# Editing a helical minibinder against a Roseobacteraceae NTF2 family protein

The starting design was an 88-residue helical minibinder that rested mainly through its second helix on a nuclear transport factor 2 (NTF2) family protein from Roseobacteraceae. All structures and binding outcomes described here were predicted by computer, and none was measured in an assay.

Target sequence: MCVRNCSWMYPYHFILTISTRGLHLGGNAHLKGIPMAESEKSQIIATVTDYLEGIRDGDSARIANAFYSSVNLNSVDRDGNLVLTPRSVLETLATSGTLPPNSSEITHIEINNDMALVKVTIDMPTLNYHDLLTLLRLNVGWKIVGKTYTTVMK

Starting design: VPDSELSPDEREERHRKMRPIILKKFLRAVRIQAAKVHADIAGEAAARAQIAKYTKLLIDFVLAWYGPAVSRQSLEEVYEEFLEEEKQ

The predicted pose of the binder on its target:
């Protein structure tokens, strides 16, 4: 059985997908003439927006585009134990149509050179998500490389 | 009409009506993803273990979103049915 076909020929489907997207993003060329700090902030917002609108619209490709391929979503379960969730779980939930109606807001952006911290709130019918996103500027563009989150019941 | 504009009773009624619809969509998604994981992983035991972990994570998300009307036991029973169907 070929392990890699669901990621299938893709054990490294993530790698190929990221490379293709990185090659097609071209964002720096598109922002020519904008000061570097403002260009970086716009690119970071664009990446986080892919994630947030991917969640809102159930668009797994936009979610996958926002993240580095091997990212976990980190949280704490009811027993106080760490849960490391592969981002592909979120992509599956988005594709399944099980995501409830939601809206979101970026509440904080902090940029230091090739690193960024972004805080997001996602408003869902029964609870709010509070995300702490870490981003790095990679050769393929700004990508979310870490998500740590919590939920607050309404 | 957003949930925030509904009374608590109206909100509960909307969620109760939506839960079976959501559960059916979740069940279809689990079947599709489990088939992909099974195809990708050499060895039936490793594939089964990975499917179980992945399904547990999906169940935990749905339970967080929709609460006790979609019980863990119900979702786990559907996962077991999916595994039985895969043996065919």
């Amino acid at each position: 059985m070929c392990v890699r076909n669901c990621s299938w020929m893709y054990p490294y489907h993530f790698i190929l997908t990221i490379s293709t997207r990185g090659l097609h993003l071209g964002g720096n060329a598109h922002l020519k003439g904008i000061p570097m700090a403002e260009s970086e902030k716009s690119q970071i917002i664009a990446t986080v927006t892919d994630y947030l609108e991917g969640i809102r619209d159930g668009d797994s490709a936009r979610i996958a585009n926002a993240f580095y391929s091997s990212v976990n979503l980190n949280s704490v379960d009811r027993d106080g134990n760490l849960v490391l969730t592969p981002r592909s779980v979120l992509e599956t939930l988005a594709t399944s149509g099980t995501l409830p109606p939601n809206s979101s807001e970026i509440t904080h952006i902090e940029i230091n050179n090739d690193m960024a911290l972004v805080k997001v709130t996602i408003d869902m019918p029964t609870l709010n998500y509070h995300d702490l996103l870490t981003l790095l500027r990679l050769n393929v563009g700004w990508k979310i490389v870490g998500k740590t989150y919590t939920t607050v019941m309404k | 009409v957003p949930d925030s504009e509904l009374s608590p009773d109206e909100r509960e009624e909307r969620h109760r009506k939506m839960r079976p619809i959501i559960l059916k969509k979740f069940l279809r998604a689990v079947r599709i993803q489990a088939a992909k994981v099974h195809a990708d992983i050499a060895g039936e035991a490793a594939a089964r273990a990975q499917i179980a972990k992945y399904t547990k994570l999906l169940i935990d998300f749905v339970l967080a979103w929709y609460g006790p009307a979609v019980s863990r036991q119900s979702l786990e029973e559907v996962y077991e049915e999916f595994l039985e169907e895969e043996k065919q």

On binder helix 2, Leu57, Leu58 and Phe61 covered a patch formed by target Thr85, Val89, Thr92, Leu93 and Tyr129, while the binder's Tyr54 hydrogen-bonded to target Ser88, Val89 and Thr92. The binder's Trp65 lay in a largely hydrophobic site that included target Leu93, Leu99, Pro100, Met124 and Tyr129. From binder helix 1, Lys25 reached target Ser96 and Gly97.

Each new design was made from, and compared with, the best so far, called the incumbent. Below, residues belong to the binder unless assigned to the target.

## p.Val62Ala

The edit p.Val62Ala was predicted to be deleterious. Val62, on helix 2, had only grazed target Leu93, yet with alanine the binder could not be placed reliably. So small a contact did not explain the result, although valine may have supported the binder's own fold. The starting design remained the incumbent.

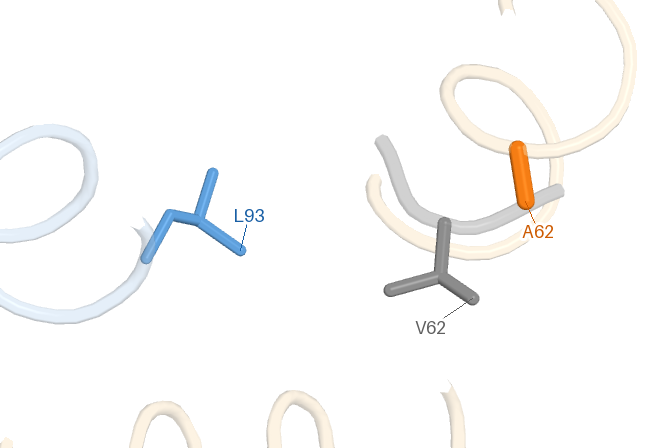
Close-up of p.Val62Ala, with the old side chain in gray, the new one in orange and target Leu93 in blue. The close-ups each come from a single predicted structure, whose polar contacts are dashed; the discussion ignores those that don't recur across predictions.

## p.Gln73Lys

With p.Gln73Lys, the design was predicted to bind more weakly and was set aside. Gln73 sat on helix 3 without any lasting contact with the target, and adding a positive charge there left the binding mode uncertain. The contacts offered no explanation.

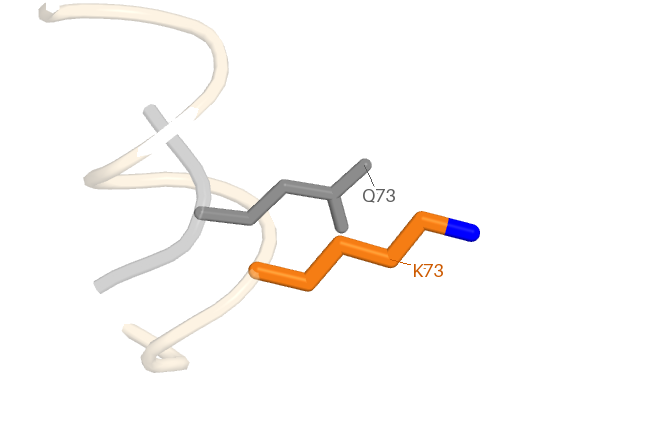
The p.Gln73Lys design laid onto the earlier pose, with no target residue near enough to draw.

## p.Leu57Pro

The modelled interaction got weaker with p.Leu57Pro, so leucine stayed. Leu57 had rested against target Thr85 and Val89, whereas the proline design had no dependable bound arrangement. Proline lacks the backbone amide hydrogen that a helix relies on, so it probably distorted helix 2.

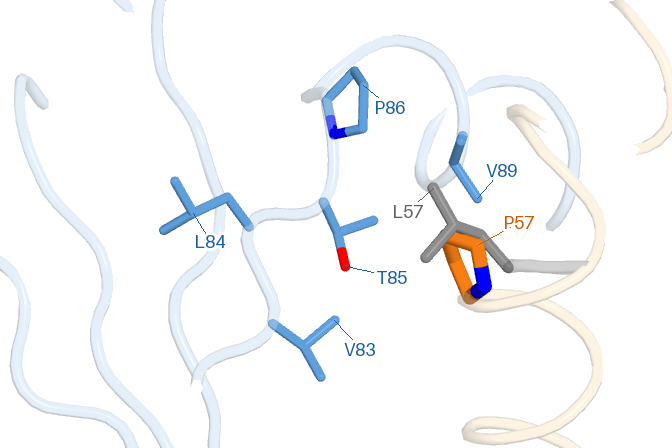
The edit p.Leu57Pro beside target Val83, Leu84, Thr85, Pro86 and Val89.

## p.Gln33Arg

The design carrying p.Gln33Arg was predicted to bind far more tightly and became the incumbent. On helix 1, Gln33 had only brushed target Thr92. Arginine, longer and richer in hydrogen-bond donors, bonded to that threonine and to the side chain and backbone of target Ser88.

The binder also shifted. Arg28 met target Ser96, Ile32 met target Thr92, and the Lys25 backbone bonded to target Thr98, while Tyr54 gave up its hydrogen bonds. The gain may therefore have reflected a broader engagement of helix 1 as much as the arginine's own bonds.

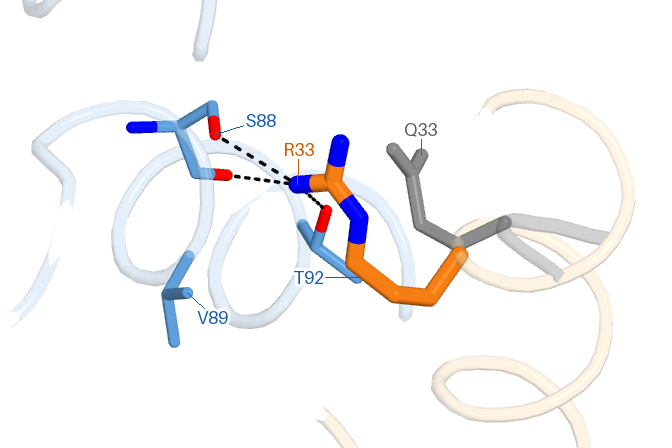
The edit p.Gln33Arg with target Ser88, Val89 and Thr92.

## p.Arg28Lys and p.Trp65Phe

Together, p.Arg28Lys and p.Trp65Phe were predicted to be beneficial, and both joined Arg33 in the new incumbent. Lys28 kept the contact with target Ser96. Phe65 occupied the tryptophan's site among target Leu93, Thr98, Leu99, Pro100 and Met124, and lay against target Tyr129 instead of hydrogen-bonding to it. A smaller, wholly nonpolar ring may have suited this site, but neither edit was tried alone, so neither could take the credit.

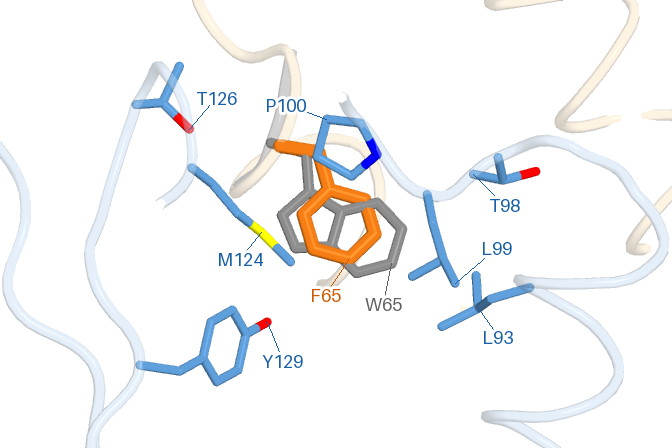
The edit p.Trp65Phe among target Leu93, Leu99, Pro100, Met124 and Tyr129.

## p.Phe61Arg

The edit p.Phe61Arg was predicted to be damaging and was dropped. Phe61 had covered target Thr85, Val89 and Leu93. Arginine hydrogen-bonded to target Thr85 and Tyr149 but kept close packing only with target Leu93, and Phe65 lost touch with target Thr98. The new polar bonds apparently did not repay the loss of a ring on this nonpolar surface.

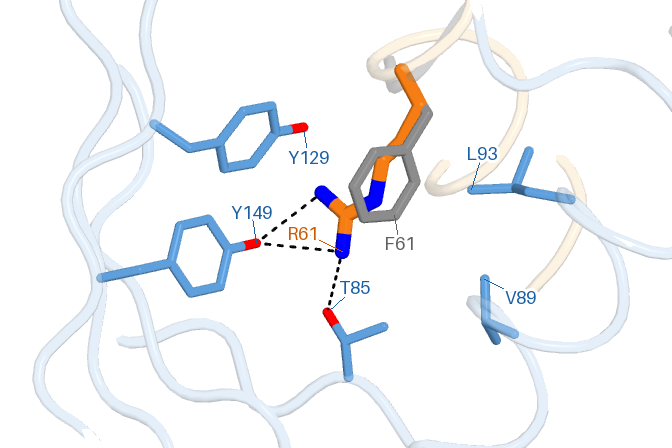
The edit p.Phe61Arg with target Thr85, Val89, Leu93, Tyr129 and Tyr149.

## p.Ala29Leu

Weaker binding was predicted for p.Ala29Leu, and the incumbent stood. Ala29, on helix 1, had made only glancing contact, while leucine pressed against target Thr92, Leu93 and Ser96. However, Leu58 came away from target Leu93, and Lys25 from target Thr98. The added bulk seemed to win its contacts at the expense of others.

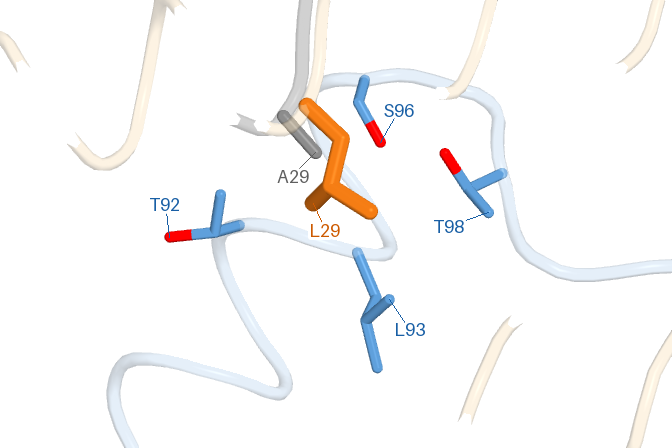
The edit p.Ala29Leu facing target Thr92, Leu93, Ser96 and Thr98.

## p.Lys25Asn and p.Arg33Gln

The pair p.Lys25Asn and p.Arg33Gln was predicted to be neutral and was not carried forward. Like lysine, Asn25 bonded to the backbone of target Gly97. Gln33 now hydrogen-bonded to target Ser88 and Thr92 but lacked arginine's bond to the serine backbone. Lys36 picked up that bond and also reached target Thr92. Such compensation may explain why undoing a large earlier gain had no clear cost in this setting.

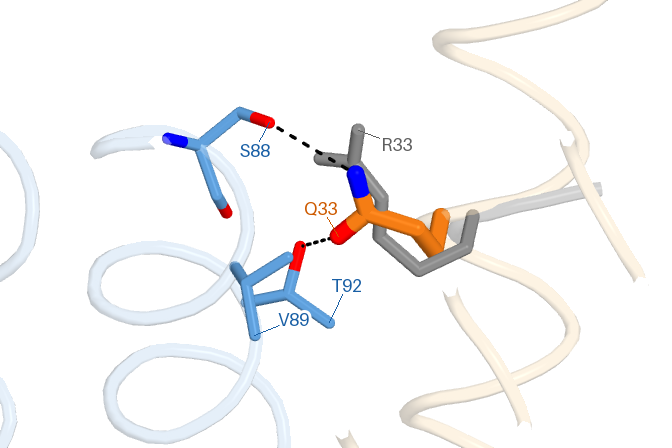
The edit p.Arg33Gln beside target Ser88, Val89 and Thr92.

## p.Phe65Ala

After p.Phe65Ala, the modelled interaction got weaker, and phenylalanine was retained. Alanine preserved the backbone hydrogen bond to target Thr126 and the contact with target Pro100, but no longer reached target Leu93, Thr98, Leu99, Met124 or Tyr129. Phe61 traded target Thr85 and Val89 for target Thr98 and Leu99. A methyl group was probably too small to fill the site.

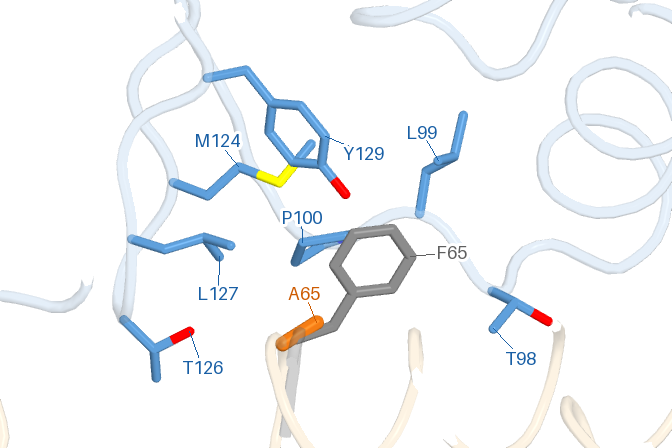
The edit p.Phe65Ala among target Thr98, Leu99, Pro100, Met124, Thr126 and Tyr129.

## p.Phe61His and p.Phe65His

Combining p.Phe61His with p.Phe65His was predicted to be deleterious, leaving the incumbent in place. His61 held on to target Leu93 but lost target Thr85 and Val89. His65 gained a hydrogen bond to target Tyr129 while losing target Leu93, Thr98 and Leu99. These smaller, more polar rings likely covered the hydrophobic surface less well, though their separate effects were unknown.

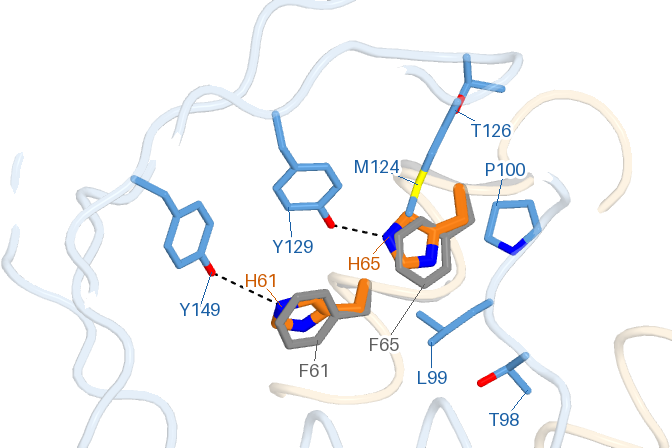
The edits p.Phe61His and p.Phe65His with target Leu99, Pro100, Met124, Tyr129 and Tyr149.

## p.Arg33Val and p.Leu57Tyr

Predicted binding was about the same with p.Arg33Val and p.Leu57Tyr, and neither was kept. Valine lost the arginine's hydrogen bonds and scarcely reached target Thr92. Leu57 had only skimmed the target in the incumbent, whereas Tyr57 lay against target Thr85, Pro86 and Val89 and bonded to the backbone of target Leu84. A gain on helix 2 may have offset a loss on helix 1.

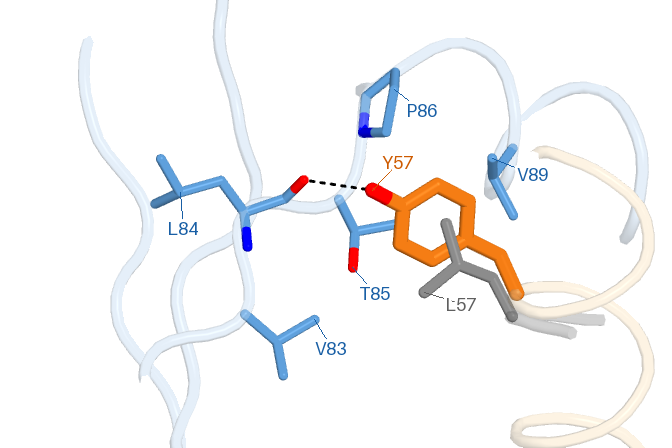
The edit p.Leu57Tyr alongside target Val83, Leu84, Thr85, Pro86 and Val89.

## p.Phe61Glu

The p.Phe61Glu design was predicted to bind far more weakly and was discarded. Glutamate touched target Leu93 and hydrogen-bonded to target Tyr129, but left target Thr85 and Val89. Arg33 also parted from target Thr92, and Phe65 from target Thr98. Stripping water from a carboxylate is costly, which probably made it a particularly poor match for this nonpolar patch.

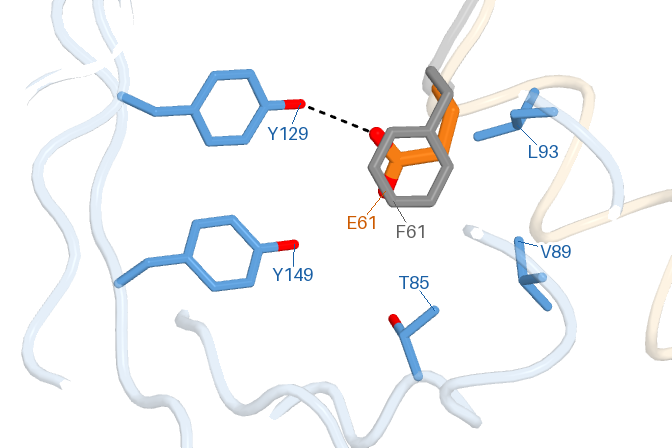
The edit p.Phe61Glu with target Thr85, Val89, Leu93, Tyr129 and Tyr149.

## p.Leu57Ile

The edit p.Leu57Ile was predicted to be tolerated, without displacing the incumbent. Leucine's faint contacts with target Val83, Thr85 and Pro86 gave way to similarly faint ones with target Thr85 and Val89. At so loose a contact, side-chain branching appeared to matter little.

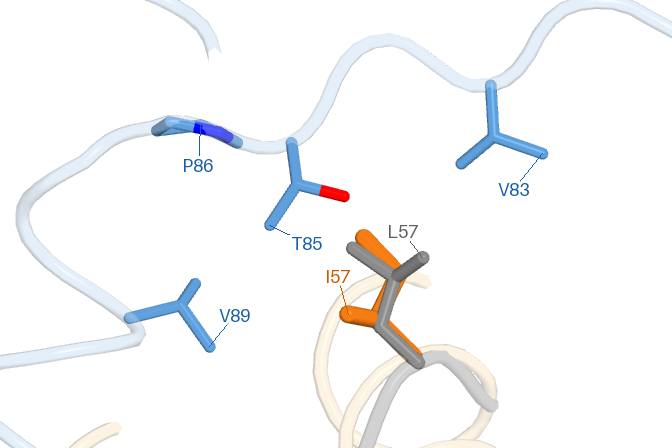
The edit p.Leu57Ile near target Val83, Thr85, Pro86 and Val89.

## p.Ala64Gly

The modelled interaction was essentially unchanged by p.Ala64Gly, so alanine stayed. With either residue, this helix 2 position hydrogen-bonded to target Thr126 through its own backbone, which presumably made the methyl group dispensable.

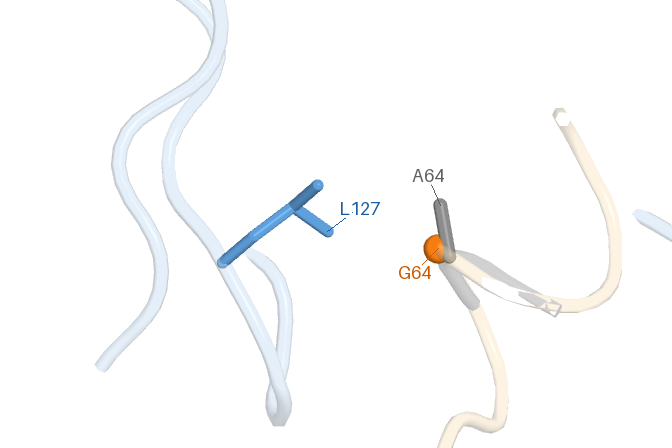
The edit p.Ala64Gly next to target Leu127.

## p.Ile32Met and p.Leu57Met

Made together, p.Ile32Met and p.Leu57Met were predicted to be neutral and were not adopted. Met32 matched isoleucine's contacts with target Thr92, Thr95 and Ser96. Met57 settled more closely on target Thr85 and Pro86, while Phe65 lost target Thr98. Exchanging nonpolar side chains of similar size seemed to leave the balance intact.

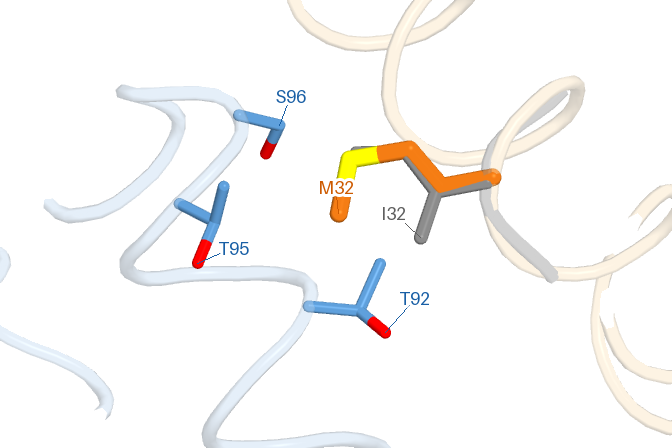
The edit p.Ile32Met against target Thr92, Thr95 and Ser96.

## The final design

The best design overall carried p.Arg28Lys, p.Gln33Arg and p.Trp65Phe. It was predicted to bind far more tightly than the starting design, and its interface was modelled with confidence.

Final sequence: VPDSELSPDEREERHRKMRPIILKKFLKAVRIRAAKVHADIAGEAAARAQIAKYTKLLIDFVLAFYGPAVSRQSLEEVYEEFLEEEKQ

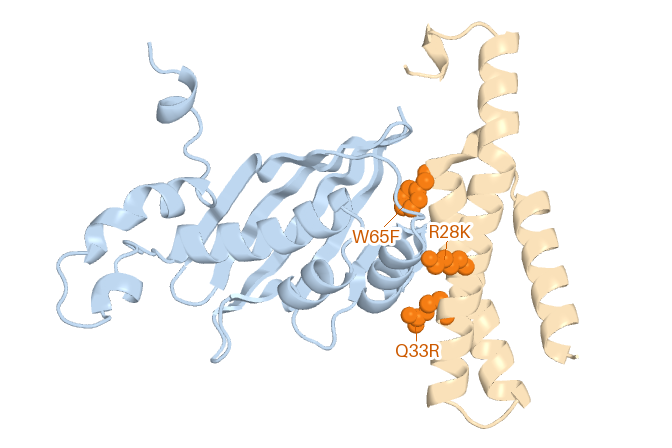
The whole final complex, with the target in pale blue, the binder in pale orange and the side chains that differ from the start as orange spheres.

## What this target wants from a binder

The predictions favored nonpolar rings on helix 2: Phe61 over target Thr85, Val89 and Leu93, and Phe65 among target Leu93, Leu99, Pro100, Met124 and Tyr129. Tyr54, Leu58 and Tyr66 flanked them, and the backbone at positions 64 and 65 bonded to target Thr126.

On helix 1, they favored a long hydrogen-bond donor facing target Ser88 and Thr92. Arg33 filled that role, though it was replaceable in paired edits that added contacts elsewhere. Lys25, Lys28 and Ile32 extended the interface along the target's Thr92 to Thr98 stretch.

Position 57 accepted isoleucine and, in paired edits, tyrosine or methionine, but not proline. The predictions also disfavored charge at 61, especially glutamate, as well as alanine at 65, histidines at both 61 and 65, and leucine's bulk at 29. Val62 and Gln73 were best kept, despite having little or no contact with the target.